Mutating a minibinder against type III pantothenate kinase

The target is a type III pantothenate kinase from unclassified Gammaproteobacteria.

Target sequence: MRRLLVDIGNTTVARAWMDEGLELLGTLSTGAGLLDSLPGPPGEVWVASVADAAHTGSLLDPLREAGIPVVEVRVPDHAGLLETRYHPAQLGVDRWLALLACRARGWYPAVVVDAGTATTIDLLDSEGVHQGGYILPGLEMMRSALLAGTAIRLREAPIACAGDALPVGTADAIHCGAIQAQVALIERLTASLAAGGRVVLGGGMASTIAAHLRCRWETMEHMVLQGLAVLAEGDEACAG

Starting minibinder sequence: KLSLEDYQKFDKNFQRNIKRAEKNVEETANDPDATGEDLKEARDYLRDLRKGYRRFRRKYRRFLREEAKQ

Backbone model:
Amino acid sequence: MRRLLVDIGNTTVARAWMDEGLELLGTLSTGAGLLDSLPGPPGEVWVASVADAAHTGSLLDPLREAGIPVVEVRVPDHAGLLETRYHPAQLGVDRWLALLACRARGWYPAVVVDAGTATTIDLLDSEGVHQGGYILPGLEMMRSALLAGTAIRLREAPIACAGDALPVGTADAIHCGAIQAQVALIERLTASLAAGGRVVLGGGMASTIAAHLRCRWETMEHMVLQGLAVLAEGDEACAG
Amino acid sequence: KLSLEDYQKFDKNFQRNIKRAEKNVEETANDPDATGEDLKEARDYLRDLRKGYRRFRRKYRRFLREEAKQ
Repeated sequence: MRRLLVDIGNTTVARAWMDEGLELLGTLSTGAGLLDSLPGPPGEVWVASVADAAHTGSLLDPLREAGIPVVEVRVPDHAGLLETRYHPAQLGVDRWLALLACRARGWYPAVVVDAGTATTIDLLDSEGVHQGGYILPGLEMMRSALLAGTAIRLREAPIACAGDALPVGTADAIHCGAIQAQVALIERLTASLAAGGRVVLGGGMASTIAAHLRCRWETMEHMVLQGLAVLAEGDEACAG
Repeated sequence: KLSLEDYQKFDKNFQRNIKRAEKNVEETANDPDATGEDLKEARDYLRDLRKGYRRFRRKYRRFLREEAKQ
């Protein structure tokens, strides 16, 4: 029977089968049950959740009632895999798993960016030690905050964020301002890395940010699911 | 699959993370702005780290015994 990996975020639930590699199942449809949405029952489930206990329980309890083993990943259980300078108990399991995925590939030193609903930016040094990072509203959230919190009304969609030229219309100013703010911060951190360092980008807005970076970058899709895969493959060494 | 160097590194990481969590409990207990819930959260996290470390130490000791047989 197959292993299922599940990333329960505040907005979306991402899923993958774990076999020889990852077979992505996409995001769970709004209102759907996790077990009911699968072509067949998993042999076990590995879960990372940053959602509240009620929402997490509503997705996982049917699996438990069906007798399917559920491993809900908690950072303290696996803390030997990644040294972090972050305050204890404050680093979200999603950020921790993204960092673990990068470290497992030997991708450090790195600036690890998850460009999703929020943009998270975390630094792995040349020793693979997490030094800390930033949380920003994601690009769409930044745009939406301006439109909801002001009298700004846009007549047209933004056209482009073109190089170093300053936008001369409000739609472009909003669009490019959000992008440039995140790109500038990422590049500033990347400039502090030792030689061979890189940006690792994931999340739904990764390609938009990547298009504006002038530094070395790599993509890693579904970093949280990839971090779960690292744990599931190594569970006897660390969790057992 | 894991080497001796891997186990030694994980052991150091666990110990460092535990020391940070112990300091966090002490700082939270002495913080006039911290709530009882804050202190409970800090203590629960440290308890969970110590549990994780005990499980890790059992695996590490088993690994060392198997290495000694060779």

All structures and outcomes here come from computational prediction, not measurement, and may not reflect real binding.

The first trial puts proline in place of the binder's Lys9 and isoleucine in place of its Arg55. The pair is predicted to be detrimental, so the starting sequence remains the working design. Lys9 sits near the target's like-charged Arg103, while Arg55 forms a salt bridge with the target's Asp77. The variant cannot be placed reliably on the target. Proline may disrupt the binder's first helix, and isoleucine cannot keep the salt bridge, so either could be responsible.

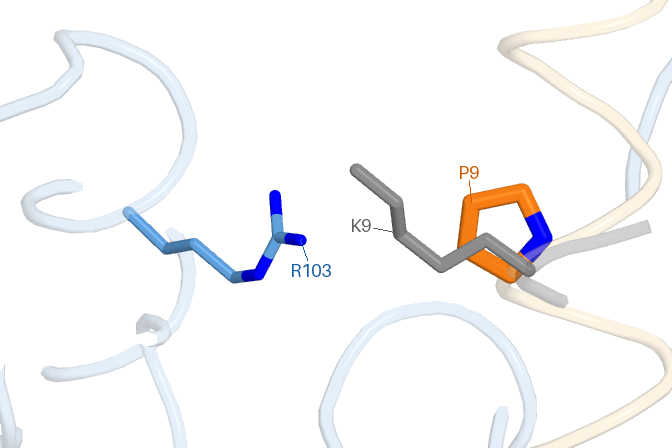
Proline in place of Lys9 near the target's Arg103, overlaid on the earlier pose, with the old side chain gray, the new one orange and target residues blue. Here and below, any dashes link polar atoms that lie close in one sampled model; a bond that most other predictions lack is treated as absent in the text.

Next comes phenylalanine in place of the binder's Asn13. Predicted binding is weaker than for the working design, and the mutation is dropped. Asn13 hydrogen-bonds to the backbone of the target's Gly80 and rests against Gly80 and Glu83. The variant's position is uncertain, but a bulky ring unable to make that bond seems a poor match for exposed backbone.

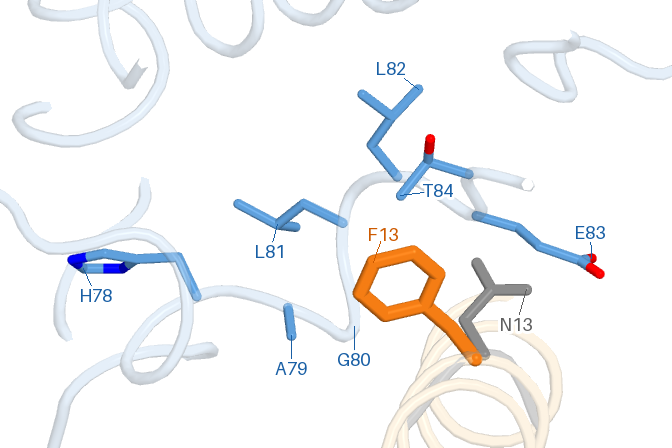
Phenylalanine in place of Asn13, overlaid on the earlier pose beside target residues His78 through Thr84.

Bearing glutamate in place of Lys9 and glutamine in place of Asn17, the binder is predicted to bind much more strongly. Glu9 turns a likely repulsion from the target's Arg103 into a salt bridge. Gln17, one carbon longer than asparagine, keeps the hydrogen bond to the target's Ala79 backbone, adds one to the Leu82 backbone and nestles against Ala79. Both changes make chemical sense, though their shares of the gain cannot be separated. Both enter the working design.

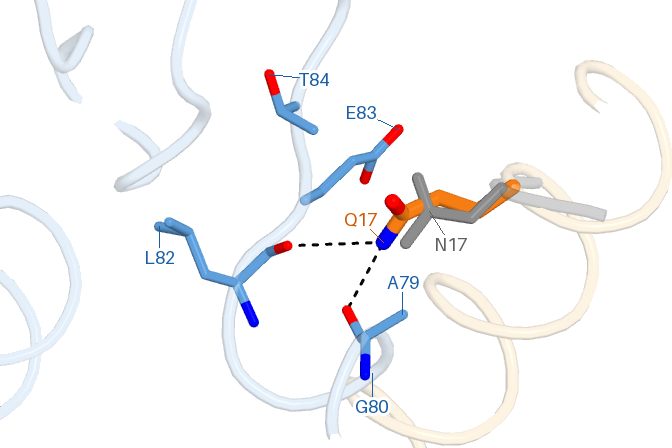
Glutamine in place of Asn17, with the target's Ala79, Gly80, Leu82, Glu83 and Thr84.

With isoleucine in place of Phe10 and glutamate in place of Asp48, the binder's predicted hold is about the same, and neither is kept. Ile10 covers the target's Gly80 and Leu81 just as phenylalanine does. Glu48 still touches the target's Pro76, but loses the salt bridge to Arg74 and sits near the like-charged Asp77. Meanwhile, the binder's Arg20 gains a salt bridge with the target's Glu83, so gains and losses may be cancelling.

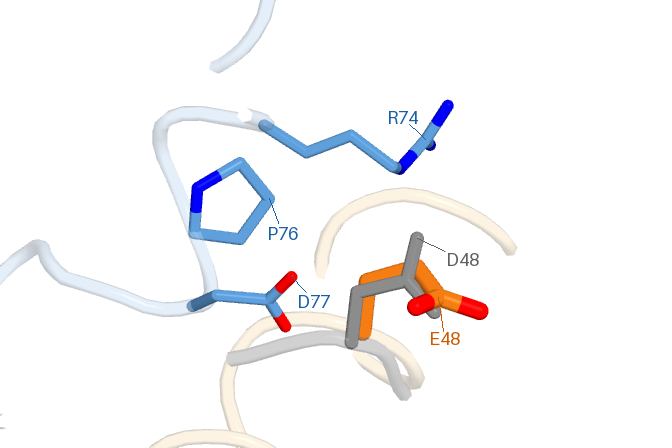
Glutamate in place of Asp48, with the target's Arg74, Pro76 and Asp77.

For the variant with valine in place of the binder's Phe14, predicted affinity declines, and phenylalanine stays. Its ring lies across the target's His78, Ala79 and Gly80, whereas valine reaches only Ala79. Nearby contacts also slip, including the bond from the binder's Gln17 to the target's Leu82 backbone. A broad side chain here probably helps seat its neighbors too.

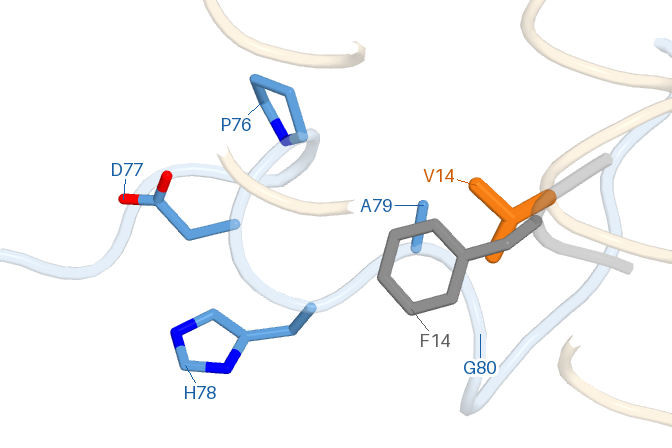
Valine in place of Phe14, with target residues Pro76 through Gly80.

The next trial combines asparagine in place of the binder's Arg16 with phenylalanine in place of its Leu49. The predicted effect is strongly detrimental, and both are discarded. Asn16 offers the target's Glu83 only a hydrogen bond where arginine makes a salt bridge. Phe49 extends leucine's contact with the target's Pro76 to Ala79. Although some new contacts appear, the binder's Gln17 trades its bonds to the target's Ala79 and Leu82 backbone for one to Thr84. The lost charge or the larger ring could be shifting the fit.

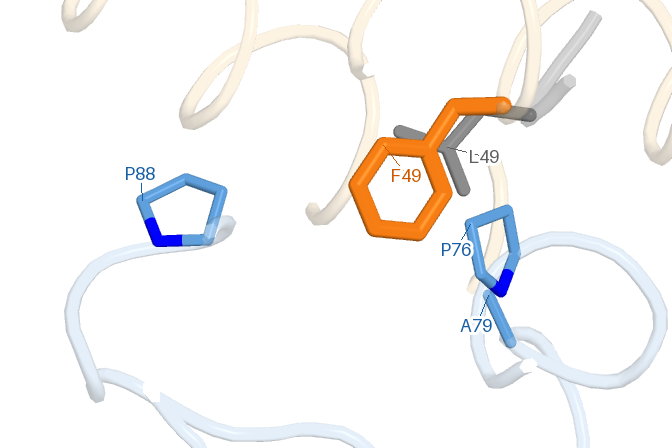
Phenylalanine in place of Leu49, with the target's Pro76, Ala79 and Pro88.

Tryptophan in place of the binder's Glu9 gives far weaker predicted binding than the working design, and glutamate stays. The model finds no dependable arrangement for this complex. Tryptophan cannot form glutamate's salt bridge with the target's Arg103, and its bulk may add to the cost.

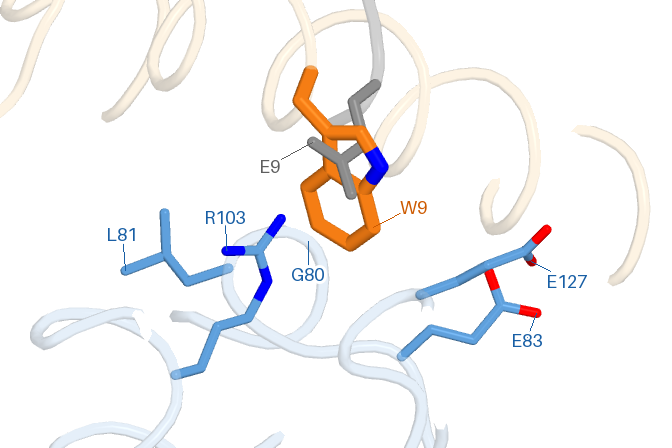
Tryptophan in place of Glu9, with the target's Gly80, Leu81, Glu83, Arg103 and Glu127.

Carrying phenylalanine in place of Arg20 and tyrosine in place of Asp48, the binder is expected to bind much less strongly, and the pair is set aside. In the working design, Arg20 hydrogen-bonds to the backbone of the target's Arg85 and Tyr86, and Asp48 pairs with the target's Arg74. Both charged side chains give way to rings, but with the variant's placement unresolved, the loss cannot be assigned to either.

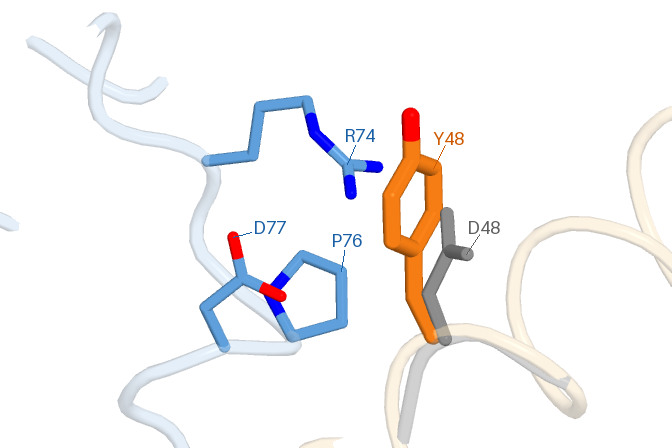
Tyrosine in place of Asp48, overlaid on the earlier pose with the target's Arg74, Pro76 and Asp77.

With isoleucine in place of Leu49, the binder's predicted hold tightens, and the mutation joins the working design. Leucine touches the target's Pro76, while isoleucine, the same size but branched closer to the backbone, also meets Ala79. Phenylalanine reaches both as well, in a variant that fares poorly with a second mutation aboard. The benefit may therefore lie in covering this small nonpolar patch without added bulk.

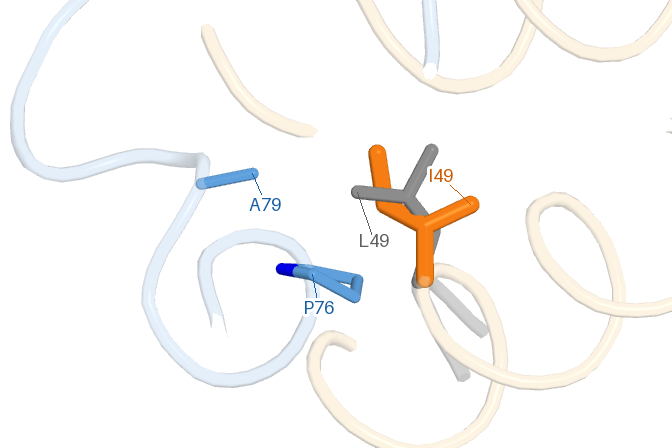
Isoleucine in place of Leu49, with the target's Pro76 and Ala79.

For the variant with serine in place of the binder's Asn13 and isoleucine in place of its Gln17, predicted affinity falls sharply, and neither is retained. Ser13 preserves the hydrogen bond to the target's Gly80 but no longer reaches Glu83. Ile17 leans on the target's Ala79 and Glu83, yet its side chain cannot hydrogen-bond to the Ala79 and Leu82 backbone. The binder's Arg20 also leaves the target's Arg85 and Tyr86 for Glu83.

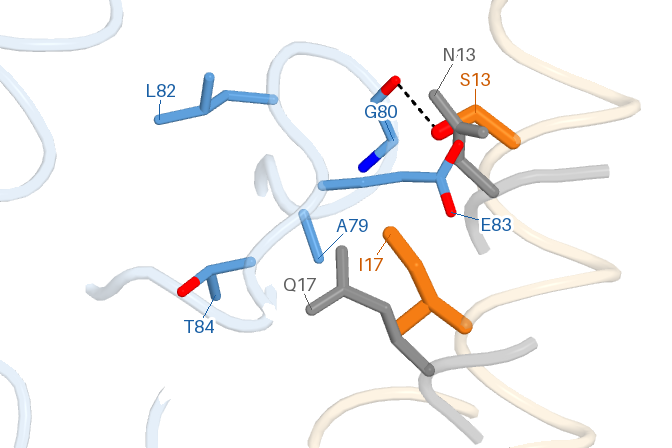
Isoleucine in place of Gln17 and serine in place of Asn13, with the target's Ala79, Gly80, Leu82, Glu83 and Thr84.

Glutamate in place of the binder's Arg16, together with glycine in place of its Ala21, is predicted to be highly detrimental. Neither goes forward. Glu16 turns the salt bridge with the target's Glu83 into a meeting of negative charges. Gly21 gives up only a glancing touch on the target's Pro88, though glycine can also destabilize a helix. Once again, the binder's Gln17 shifts from the target's Ala79 and Leu82 to Thr84. Repulsion is a plausible cause, but it is not tested alone.

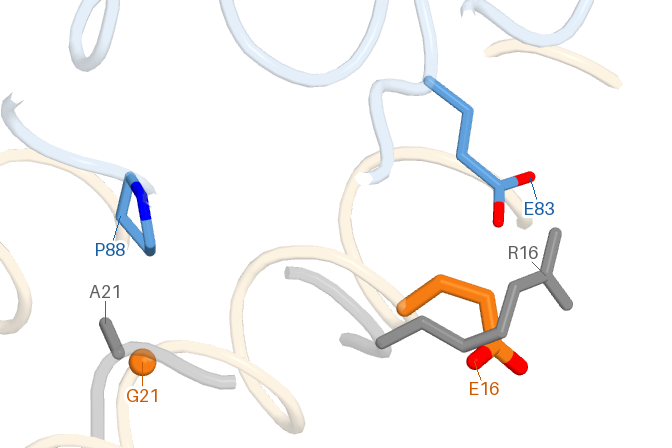
Glutamate in place of Arg16 and glycine in place of Ala21, with the target's Glu83 and Pro88.

Isoleucine in place of the binder's Gln17 now appears by itself. Predicted binding is far weaker than for the working design, which keeps glutamine. As before, the hydrogen bonds to the target's Ala79 and Leu82 vanish, and the binder's Arg20 swings to the target's Glu83. This mutation is thus enough for a large loss without Ser13. Nonpolar contact apparently cannot substitute for an amide that satisfies the target's backbone.

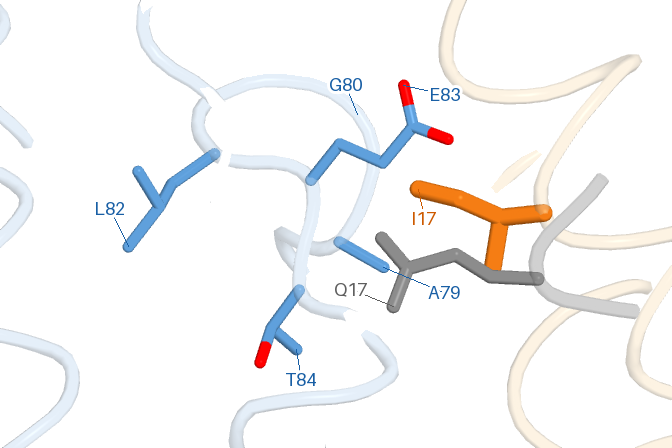
Isoleucine alone in place of Gln17, with the target's Ala79, Gly80, Leu82, Glu83 and Thr84.

Bearing leucine in place of Phe14 and threonine in place of Gln17, the binder is predicted to bind far less strongly, and both are dropped. No trustworthy picture of the interface emerges. Leucine offers less surface to the target's His78, Ala79 and Gly80, and threonine, though polar, may be too short to bridge the target's Ala79 and Leu82. Either would fit the earlier results at these positions.

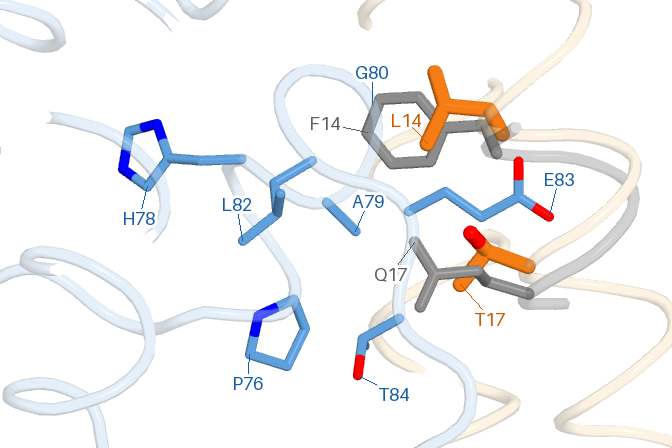
Leucine in place of Phe14 and threonine in place of Gln17, with target residues including His78, Ala79, Gly80 and Leu82.

With methionine in place of Glu9 and tyrosine in place of Gly52, the binder's predicted hold loosens greatly, so the working design stands. In its current model, Glu9 only grazes the target's Arg103, and Gly52 just brushes the target's Pro76 and Asp77. Such light contacts explain little, and the variant's placement is uncertain. Methionine removes a complementary charge, while tyrosine may crowd a spot where glycine leaves room.

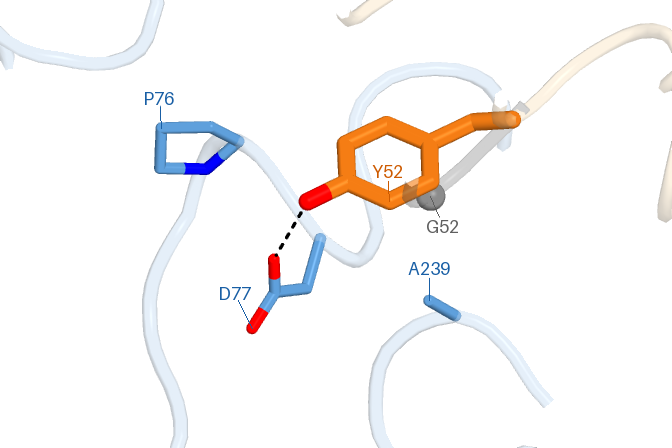
Tyrosine in place of Gly52, with the target's Pro76, Asp77 and Ala239.

For the variant with alanine in place of the binder's Arg62, predicted affinity holds roughly steady, and the mutation is not adopted. Arginine hydrogen-bonds to the backbone of the target's Cys238, while alanine makes no lasting contact. That bond seems to contribute little, perhaps because a long, flexible side chain is about as well satisfied by water.

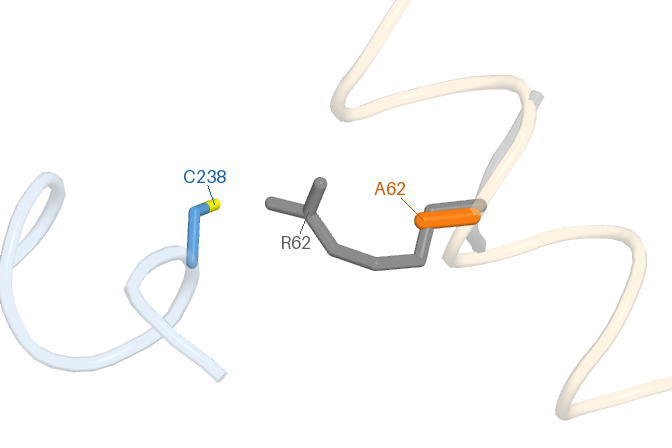
Alanine in place of Arg62, with the target's Cys238.

Tyrosine in place of the binder's Leu2, paired with tryptophan in place of its Phe14, is predicted to be beneficial, and both enter the working design. Leu2 has no consistent contact, and Tyr2 only skims the target's Leu81, Val230 and Gly234. Trp14 keeps the contacts with the target's His78, Ala79 and Gly80 and extends to Asp77. The wider ring is an appealing explanation, given valine's result, but Tyr2 may contribute. The binder's Arg20 also moves from the target's Arg85 and Tyr86 to Glu83, so that same shift is unlikely to explain the losses with Ile17.

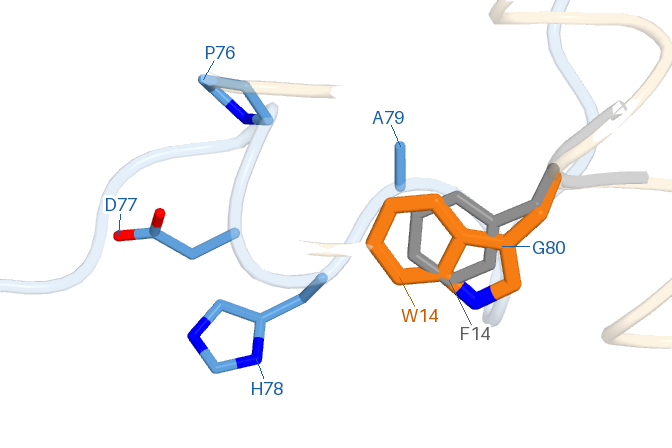
Tryptophan in place of Phe14, with target residues Pro76 through Gly80.

Tyrosine in place of the binder's Arg20 and isoleucine in place of its Asn24 give predicted binding about equivalent to the working design, and neither is kept. Tyr20 gives up bonds to the target's Glu83 and Thr84, instead hydrogen-bonding to the Arg85 backbone and lying against Arg85 and Pro88. Ile24 replaces a hydrogen bond to the target's His87 with packing against it. The binder's Gln17 also swaps the target's Ala79 for Thr84 while keeping Leu82. The new contacts seem to balance those lost.

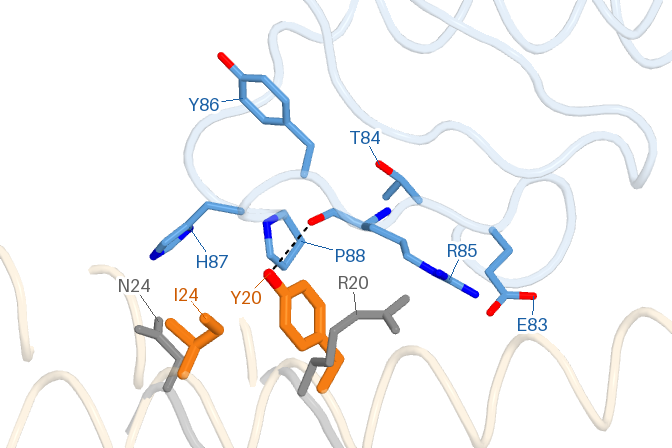
Tyrosine in place of Arg20 and isoleucine in place of Asn24, with target residues Glu83 through Pro88.

The best design overall carries Tyr2, Glu9, Trp14, Gln17 and Ile49. It is predicted to bind far better than the starting design, with a confidently modelled interface.

Final sequence: KYSLEDYQEFDKNWQRQIKRAEKNVEETANDPDATGEDLKEARDYLRDIRKGYRRFRRKYRRFLREEAKQ

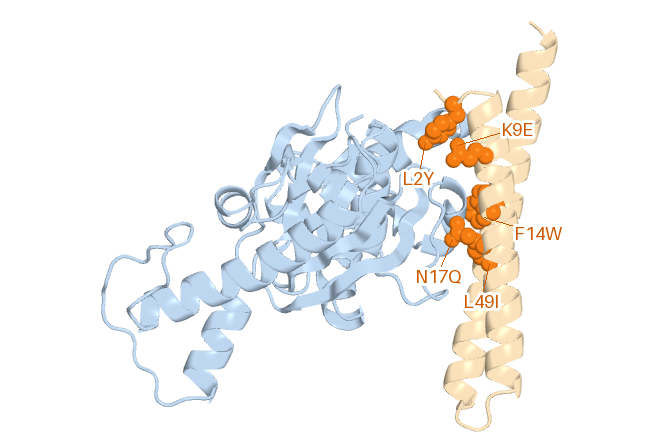
The whole final complex, with the target pale blue, the binder pale orange and side chains that differ from the start as orange spheres.

The predictions favor a binder whose first helix follows the target from Asp77 to Glu83, combining broad packing with hydrogen bonds to the backbone. That means a large aromatic at binder position 14, glutamine at 17 to reach the target's Ala79 and Leu82, and a small polar residue such as asparagine at 13 for the target's Gly80. Opposite charges appear to suit the flanks, with the binder's Glu9 facing the target's Arg103 and its Arg16 facing Glu83. On the second helix, isoleucine is favored at 49 beside the target's Ala79, while the binder's Tyr45, never varied, covers the target's Pro76, Pro88 and Ala89.

There appears to be more freedom at binder position 62 and, judging from paired mutations, at 10, 20 and 24, while 48 tolerates glutamate in one pairing. The clearest things to avoid in these predictions are a small side chain at 14, a nonpolar one at 17, and bulky rings at 9 or 13. Losing the positive charge at 16 and putting a ring at 48, 49 or 52 also look risky, though that evidence comes only from combined mutations.